The target is a protein from Tateyamaria sp. that carries an HNH endonuclease signature motif, and the sequence here may be just one domain of it. The binder is a helical minibinder of 88 residues.

Target sequence: MVGKRAPTVERFWEKVEVTDSDSCWNWQASTNGAGYGMLWSPEYGRKILAHRFSFEVANGPLPPNSLVLHSCDNRACVNPNHLRIGTFKDNVADIGRVEARRCATT

Starting binder: MKKKKKKKEKKKLLKEFKEIIKEFKKVIEKAKNEQLREAFRFTLNIFEENYTYAKKSKSKNAKSIVKQLAQMLRKALKRYEKALKKSR

Predicted starting complex, target first:
């Protein structure tokens, strides 16, 4: 695990619009159907959530039942300062709030 | 002049990052709980991988990446110092 993550790390930073600590860092590559950034990881042999990877870079390993939620309502953002740990129930509440806004703005 | 200024700024940020890593290692040594120590070590290893990428990178974003990594690591250090106090 240690030191063998260089391809994933390189892929991550090359796809991030790095700005300042207070602004969104927009993911510049593919997203899934819900709008979350996706990062192919050679180590895992699969796509992973870019914002979760970013949060784990900043904060360390997360429990398997945990989710990484956005405080900025920009699902493509990978700035760790705009991310927080939550649970499945917290994620459902956030999804409802975001979808209500999308419906209201069309 | 712009090239010299940017190179000097990146070197300063890299030096700061190394100092924070050094402090992080001291925090790991103080952790008595093995699960807590492993989590700290995992986090430090990820930051070292990111630092290695940023140090070698010739990307126009390399300075910004180093700056953000240093800020992220400093926040992580504060969080783990707080966790260390609670584990006592």
């Amino acid at each position: 695990m240690v030191g063998k993550r260089a391809p994933t790390v390189e892929r991550f930073w090359e796809k991030v619009e790095v700005t300042d600590s207070d602004s969104c860092w927009n993911w510049q590559a593919s997203t899934n159907g819900a709008g979350y950034g996706m990062l192919w990881s050679p180590e895992y042999g699969r796509k992973i959530l870019a914002h979760r990877f970013s949060f784990e870079v900043a904060n360390g390993p997360l429990p398997p039942n945990s989710l990484v939620l956005h405080s900025c309502d920009n699902r493509a953002c990978v700035n760790p300062n705009h991310l927080r740990i939550g649970t499945f129930k917290d994620n459902v509440a956030d999804i409802g709030r975001v979808e209500a806004r999308r419906c209201a703005t069309t | 002049m712009k090239k010299k200024k940017k190179k000097k700024e990146k070197k300063k940020l890299l030096k700061e990052f190394k100092e924070i890593i050094k402090e992080f290692k001291k925090v790991i040594e103080k952790a008595k709980n093995e699960q807590l120590r492993e989590a700290f070590r995992f986090t430090l290893n990820i930051f070292e991988e990111n630092y290695t990428y940023a140090k070698k990178s010739k990307s126009k974003n390399a300075k910004s990446i180093v700056k953000q990594l240093a800020q992220m690591l400093r926040k992580a250090l504060k969080r783990y110092e707080k966790a260390l106090k609670k584990s006592r």

The site spans two helical stretches of the target, one bearing V9 and W13, the other V57, A58 and N59, along with loop residues such as W25, G60, P61 and N81. The binder meets it with helices 2 and 3. Every structure and outcome below is computed, and none is measured. Each mutant is compared with the parent sequence, meaning the best design up to that point.

## Mutant 1

Q: Binder residue F42 rests on the target's M1, G60 and P61, Y53 on V9, E10 and W13, and Q68 on W25. What does F42Y+Y53M+Q68Y do?

A: It comes out behind in the prediction, with no reliable placement on the target. Adding a hydroxyl at 42, removing the ring at 53 or crowding W25 could each be responsible.

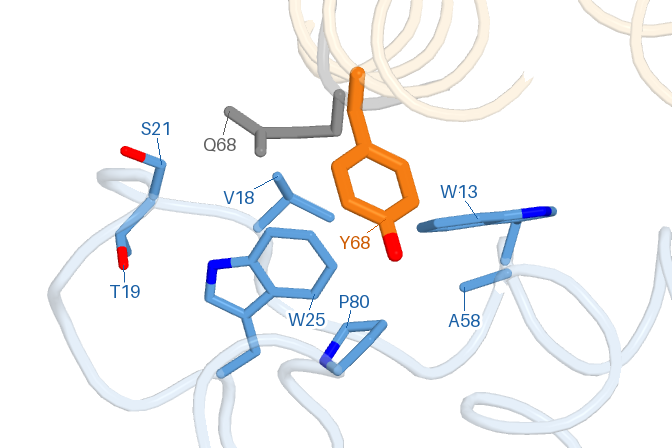
Q68Y near target W13, V18 and W25, with the old side chain gray, the new one orange and target residues blue. The close-ups each come from a single predicted structure, whose polar contacts are dashed; the text counts only contacts that most of the models share.

## Mutant 2

Q: The binder's F42 covers target M1, G60 and P61, while L69 lies against W13. How does F42R+L69Y fare?

A: Predicted affinity is lower, and the binding mode is uncertain. Arginine may suit the glycine and proline patch poorly, or tyrosine may be too bulky beside W13.

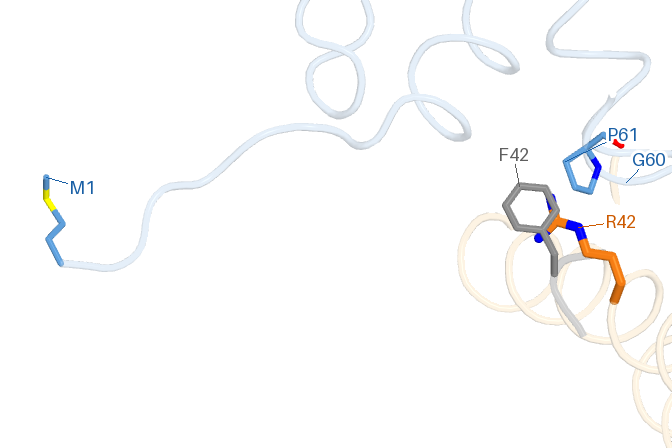
F42R with target M1, G60 and P61.

## Mutant 3

Q: Binder A39 only grazes target P61, and I46 sits on V57. What about A39D+I46L?

A: This mutant comes out ahead in the prediction and becomes the parent sequence. D39 now rests against P61, L46 keeps V57, and binder S64 picks up target V18. The longer reach of aspartate or leucine's better fit in a helix could help, though their effects cannot be separated.

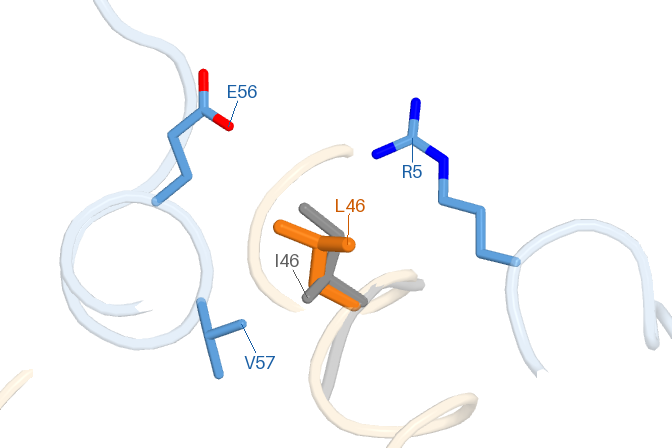
I46L with target R5, E56 and V57.

## Mutant 4

Q: Binder E49 skims target R5 and V9. N50 touches V9 and hydrogen bonds to W13, and R79 hydrogen bonds to N59 and the A58 backbone. What follows from E49N+N50D+R79E?

A: It is expected to be a much weaker binder, and no convincing complex emerges. One possible cause is that glutamate cannot donate the hydrogen bonds that arginine does. Another is the charge placed beside nonpolar V9.

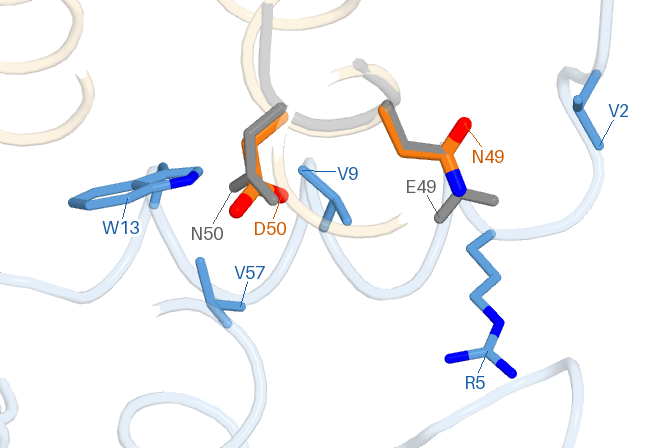
N50D and E49N, overlaid on the earlier design's pose, near target R5, V9 and W13.

## Mutant 5

Q: Binder N61, in helix 3, has only a faint contact with target V16. Does N61V matter?

A: Predicted affinity is far lower, and the binder has no dependable position. So faint a contact does not explain this. Asparagine often stabilizes the start of a helix, so the damage may be to the binder's own shape.

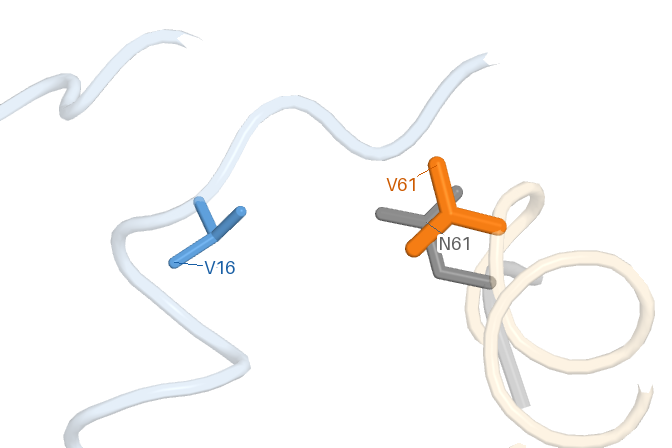
N61V beside target V16.

## Mutant 6

Q: On the binder, L46 contacts target V57, Y53 contacts E10 and W13, and I65 also meets W13. What happens with L46N+Y53L+I65V?

A: The mutant falls far behind in the prediction, without a trustworthy pose. Position 46 turns polar while two side chains around W13 shrink, which together probably leaves too little hydrophobic cover.

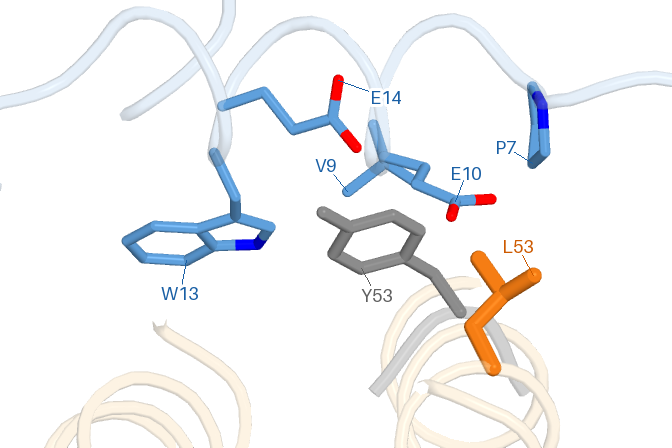
Y53L with target V9, E10, W13 and E14.

## Mutant 7

Q: Binder N50 and I65 both engage target W13, and Q68 lies on W25 while hydrogen bonding to the T19 backbone. How does N50E+I65L+Q68N compare?

A: A much weaker binder is expected, and its placement is unresolved. Glutamate may fit badly between V9 and W13, and asparagine may be too short to reach T19.

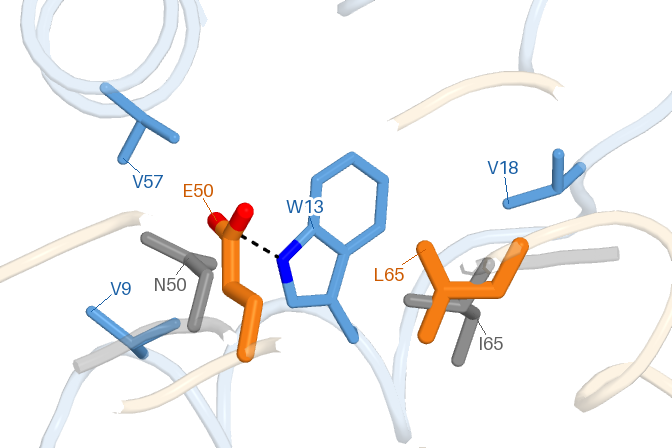
N50E and I65L near target V9, W13, V18 and V57.

## Mutant 8

Q: Binder F42 lies across target G60 and P61, and I65 against W13. What does F42L+I65L change?

A: Predicted affinity is about level, so the parent sequence stays. L42 keeps only P61 and L65 keeps W13, while the contacts of S64 with V18 and L69 with W13 disappear. Leucine seems acceptable at both positions, which points toward N50E or Q68N as the trouble in mutant 7.

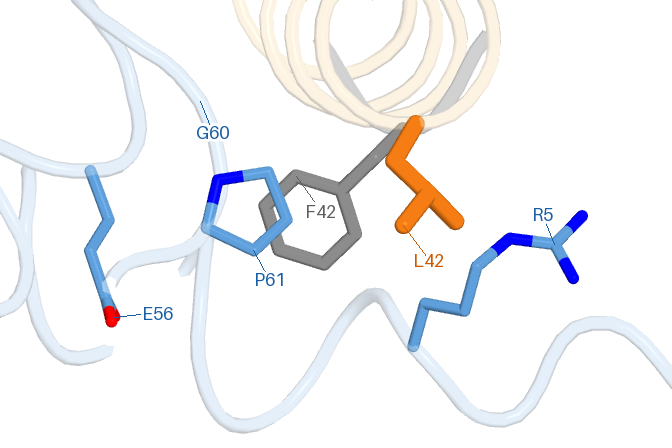
F42L with target E56, G60 and P61.

## Mutant 9

Q: Binder L46 covers target V57, N61 brushes V16, and R79 hydrogen bonds to A58 and N59. Where does L46D+N61D+R79V land?

A: It lands far behind in the prediction, with no settled binding mode. Burying a charge against V57 is likely costly, and valine at 79 offers no side-chain hydrogen bonds. The change at 61 may contribute too.

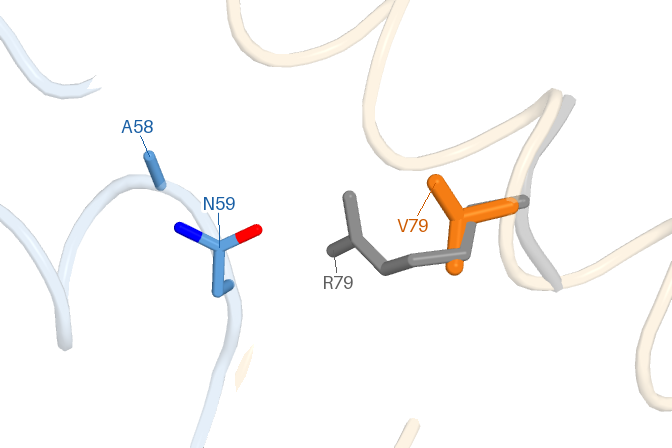
R79V, overlaid on the earlier design's pose, with target A58 and N59.

## Mutant 10

Q: Binder F47 sits against target V57 and A58, whereas E49 only just reaches R5 and V9. What comes of F47L+E49Y?

A: Predicted affinity is much lower, and the complex cannot be modelled with confidence. Leucine may underfill the space beside V57, or tyrosine may crowd the target near V9.

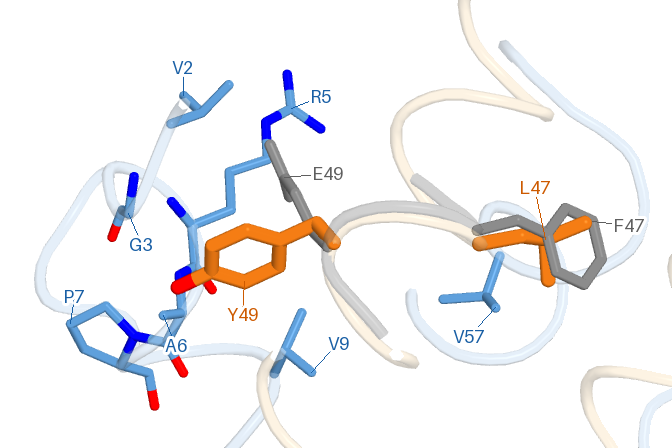
E49Y and F47L, overlaid on the earlier design's pose, near target R5, V9 and V57.

## Mutant 11

Q: Binder T43 lightly meets target V57, N59, G60 and P61, A76 grazes A58, and R79 hydrogen bonds to A58 and N59. What is the effect of T43S+A76L+R79K?

A: It is expected to be a much stronger binder, and it is the new parent sequence. S43 skims just G60 and P61, L76 rests on N59, and K79 hydrogen bonds to the N59 backbone. Binder L46 also gains target F53. The trio may seat the helices more snugly while keeping a donor at 79, but no single mutation can take the credit.

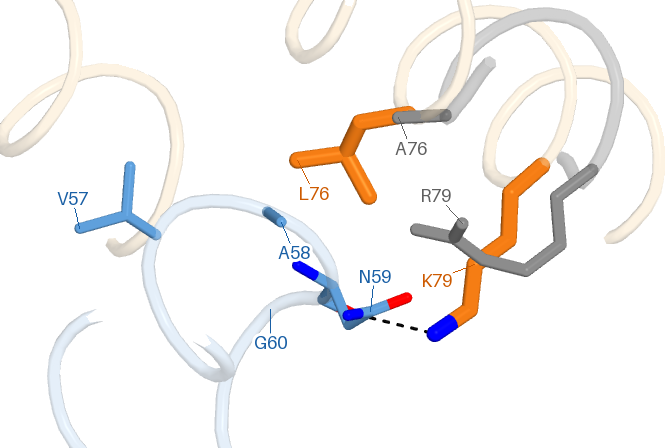
R79K and A76L with target V57, A58, N59 and G60.

## Mutant 12

Q: Binder E49 now touches target V9 and sits near the like-charged E43. N50 hydrogen bonds to W13, and Q68 lies on W25. How does E49N+N50E+Q68E do?

A: It comes out far behind in the prediction and lacks a credible pose. Any relief of repulsion at 49 is apparently outweighed, perhaps by the new negative charges beside the two tryptophans.

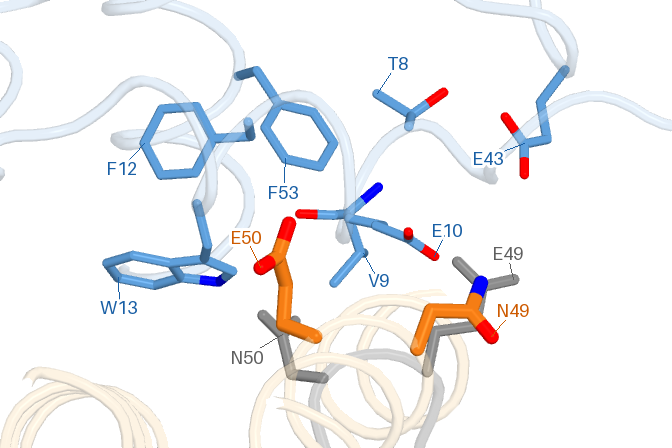
N50E and E49N, overlaid on the earlier design's pose, near target V9, W13 and E43.

## Mutant 13

Q: Binder E49 is still on target V9 and close to E43, with Q68 on W25. What does E49K+Q68D bring?

A: Predicted affinity is far lower. K49 still meets V9 and D68 still meets W25, but binder Y53 loses V9. Those contacts explain little. Aspartate is a poor helix former and may be repelled by the target's nearby D20, though the lysine could also be at fault.

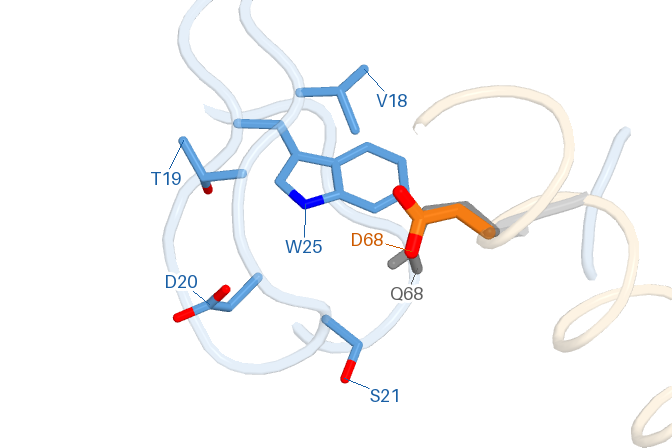
Q68D with target V18, T19, D20, S21 and W25.

## Mutant 14

Q: Binder F42 now spans target E56, G60 and P61. What does F42I do alone?

A: The mutant is expected to be a weaker binder. I42 reaches only P61, suggesting that a flat ring covers this patch better. Yet leucine also kept only P61 in mutant 8 with no net cost, so isoleucine's branching next to the backbone may matter too.

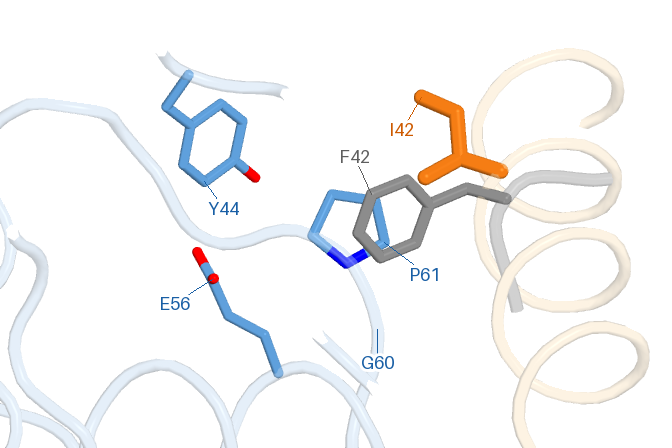
F42I with target Y44, E56, G60 and P61.

## Mutant 15

Q: Binder N50 touches target V9 and hydrogen bonds to W13, which L69 also contacts. What is the result of N50Y+L69V?

A: It finishes far behind in the prediction. Y50 meets V9 and W13 without the hydrogen bond, and V69 stays on W13. L46 gains V9, and I65 and Q68 gain V18, but Y53 loses V9, W13 and its hydrogen bond to E14. The new ring may push Y53 aside, a loss the added contacts seemingly cannot repay.

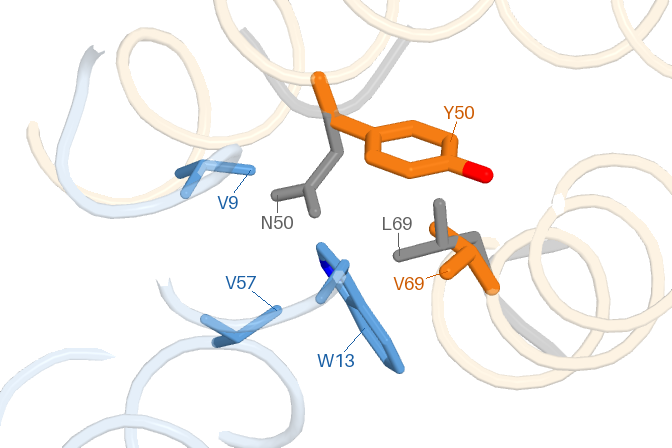
N50Y and L69V with target V9, W13 and V57.

## Mutant 16

Q: Binder K75 makes only glancing contact with target N81. What happens with K75R?

A: Predicted affinity is essentially unchanged, and the lysine stays. R75 does hydrogen bond to N81, but a bond at the rim probably gains little over bonding to water.

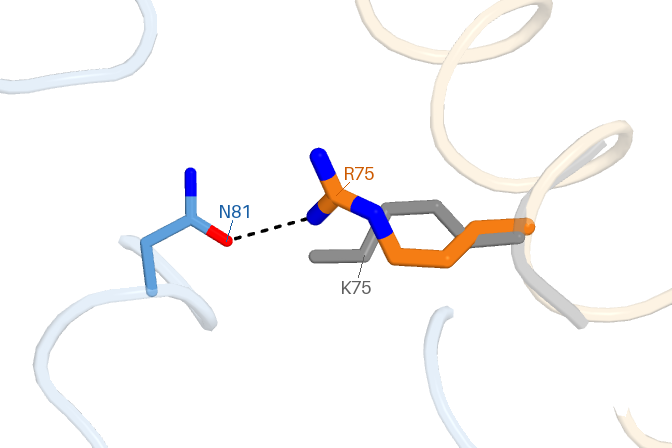
K75R beside target N81.

## Mutant 17

Q: Binder A62, in helix 3, has no consistent contact with the target. Does A62I make a difference?

A: It comes out ahead in the prediction and takes over as the parent sequence. I62 makes no consistent target contact either, but binder I65 gains target V18. The effect looks indirect, perhaps through firmer packing within the binder that positions helix 3.

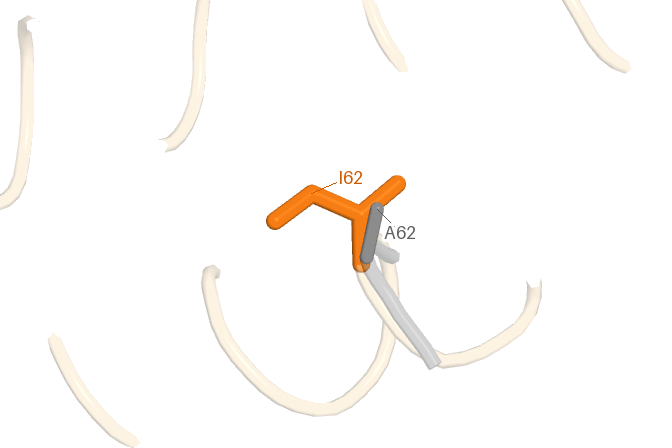
A62I, with no target residue close enough to be drawn.

## Mutant 18

Q: Binder Y53 lies on target E10, W13 and E14 and hydrogen bonds to E14. S64 grazes V18 and T19, and Q71 grazes S21. How does Y53W+S64V+Q71L fare?

A: The prediction is roughly a tie, so the parent sequence stands. W53 keeps E10 and W13 but loses E14, V64 meets D20, and L71 has no lasting contact. Binder K56 gains a salt bridge to E10, and N61 a hydrogen bond to the V18 backbone. Gains and losses may simply cancel.

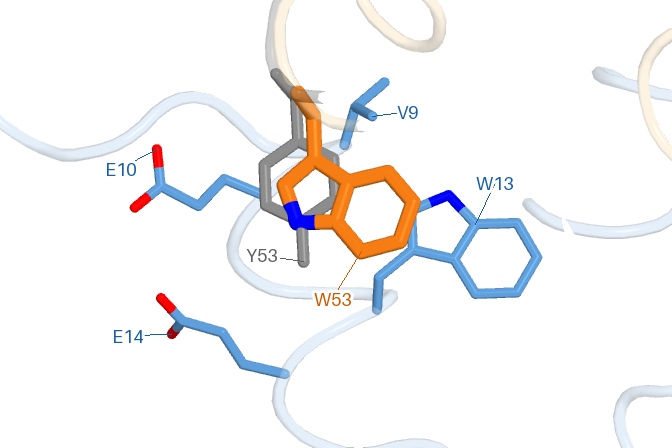
Y53W with target V9, E10, W13 and E14.

## What the target wants

The best design is mutant 17, which carries A39D+T43S+I46L+A62I+A76L+R79K. It comes out far ahead of the starting binder in the prediction, with a confidently modelled interface.

Final binder: MKKKKKKKEKKKLLKEFKEIIKEFKKVIEKAKNEQLREDFRFSLNLFEENYTYAKKSKSKNIKSIVKQLAQMLRKLLKKYEKALKKSR

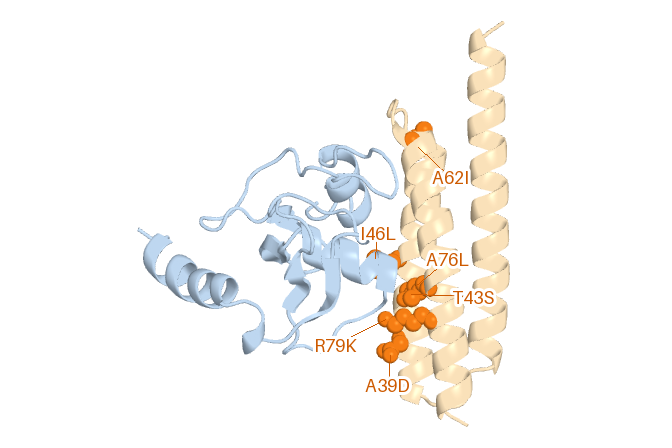
The whole final complex, with the target pale blue, the binder pale orange and side chains that differ from the start as orange spheres.

The predictions favor hydrophobic cover over the middle of the site. Binder L46 and F47 sit on target V57, I65 and L69 on W13, and M72 on W25, A58 and P80. Around W13 they also favor a small neutral amide at 50 and an aromatic ring at 53, with Q68 against W25.

At the other end, the predictions favor F42 over G60 and P61 with D39 alongside, and the combination of a small S43, L76 against N59 and a lysine donor at 79. In helix 3, they favor keeping N61 and placing isoleucine at 62, although neither contributes much direct contact.

The clearest mutations to avoid are N61V and F42I, each tested alone. Polar residues at 46, acidic or bulky ones at 50, replacements for Q68, and glutamate or valine at 79 all belong to mutants with lower predicted affinity, though always alongside other changes. Neither replacing E49 to remove a like charge nor adding a hydrogen bond at the rim yields a predicted gain in these mutants.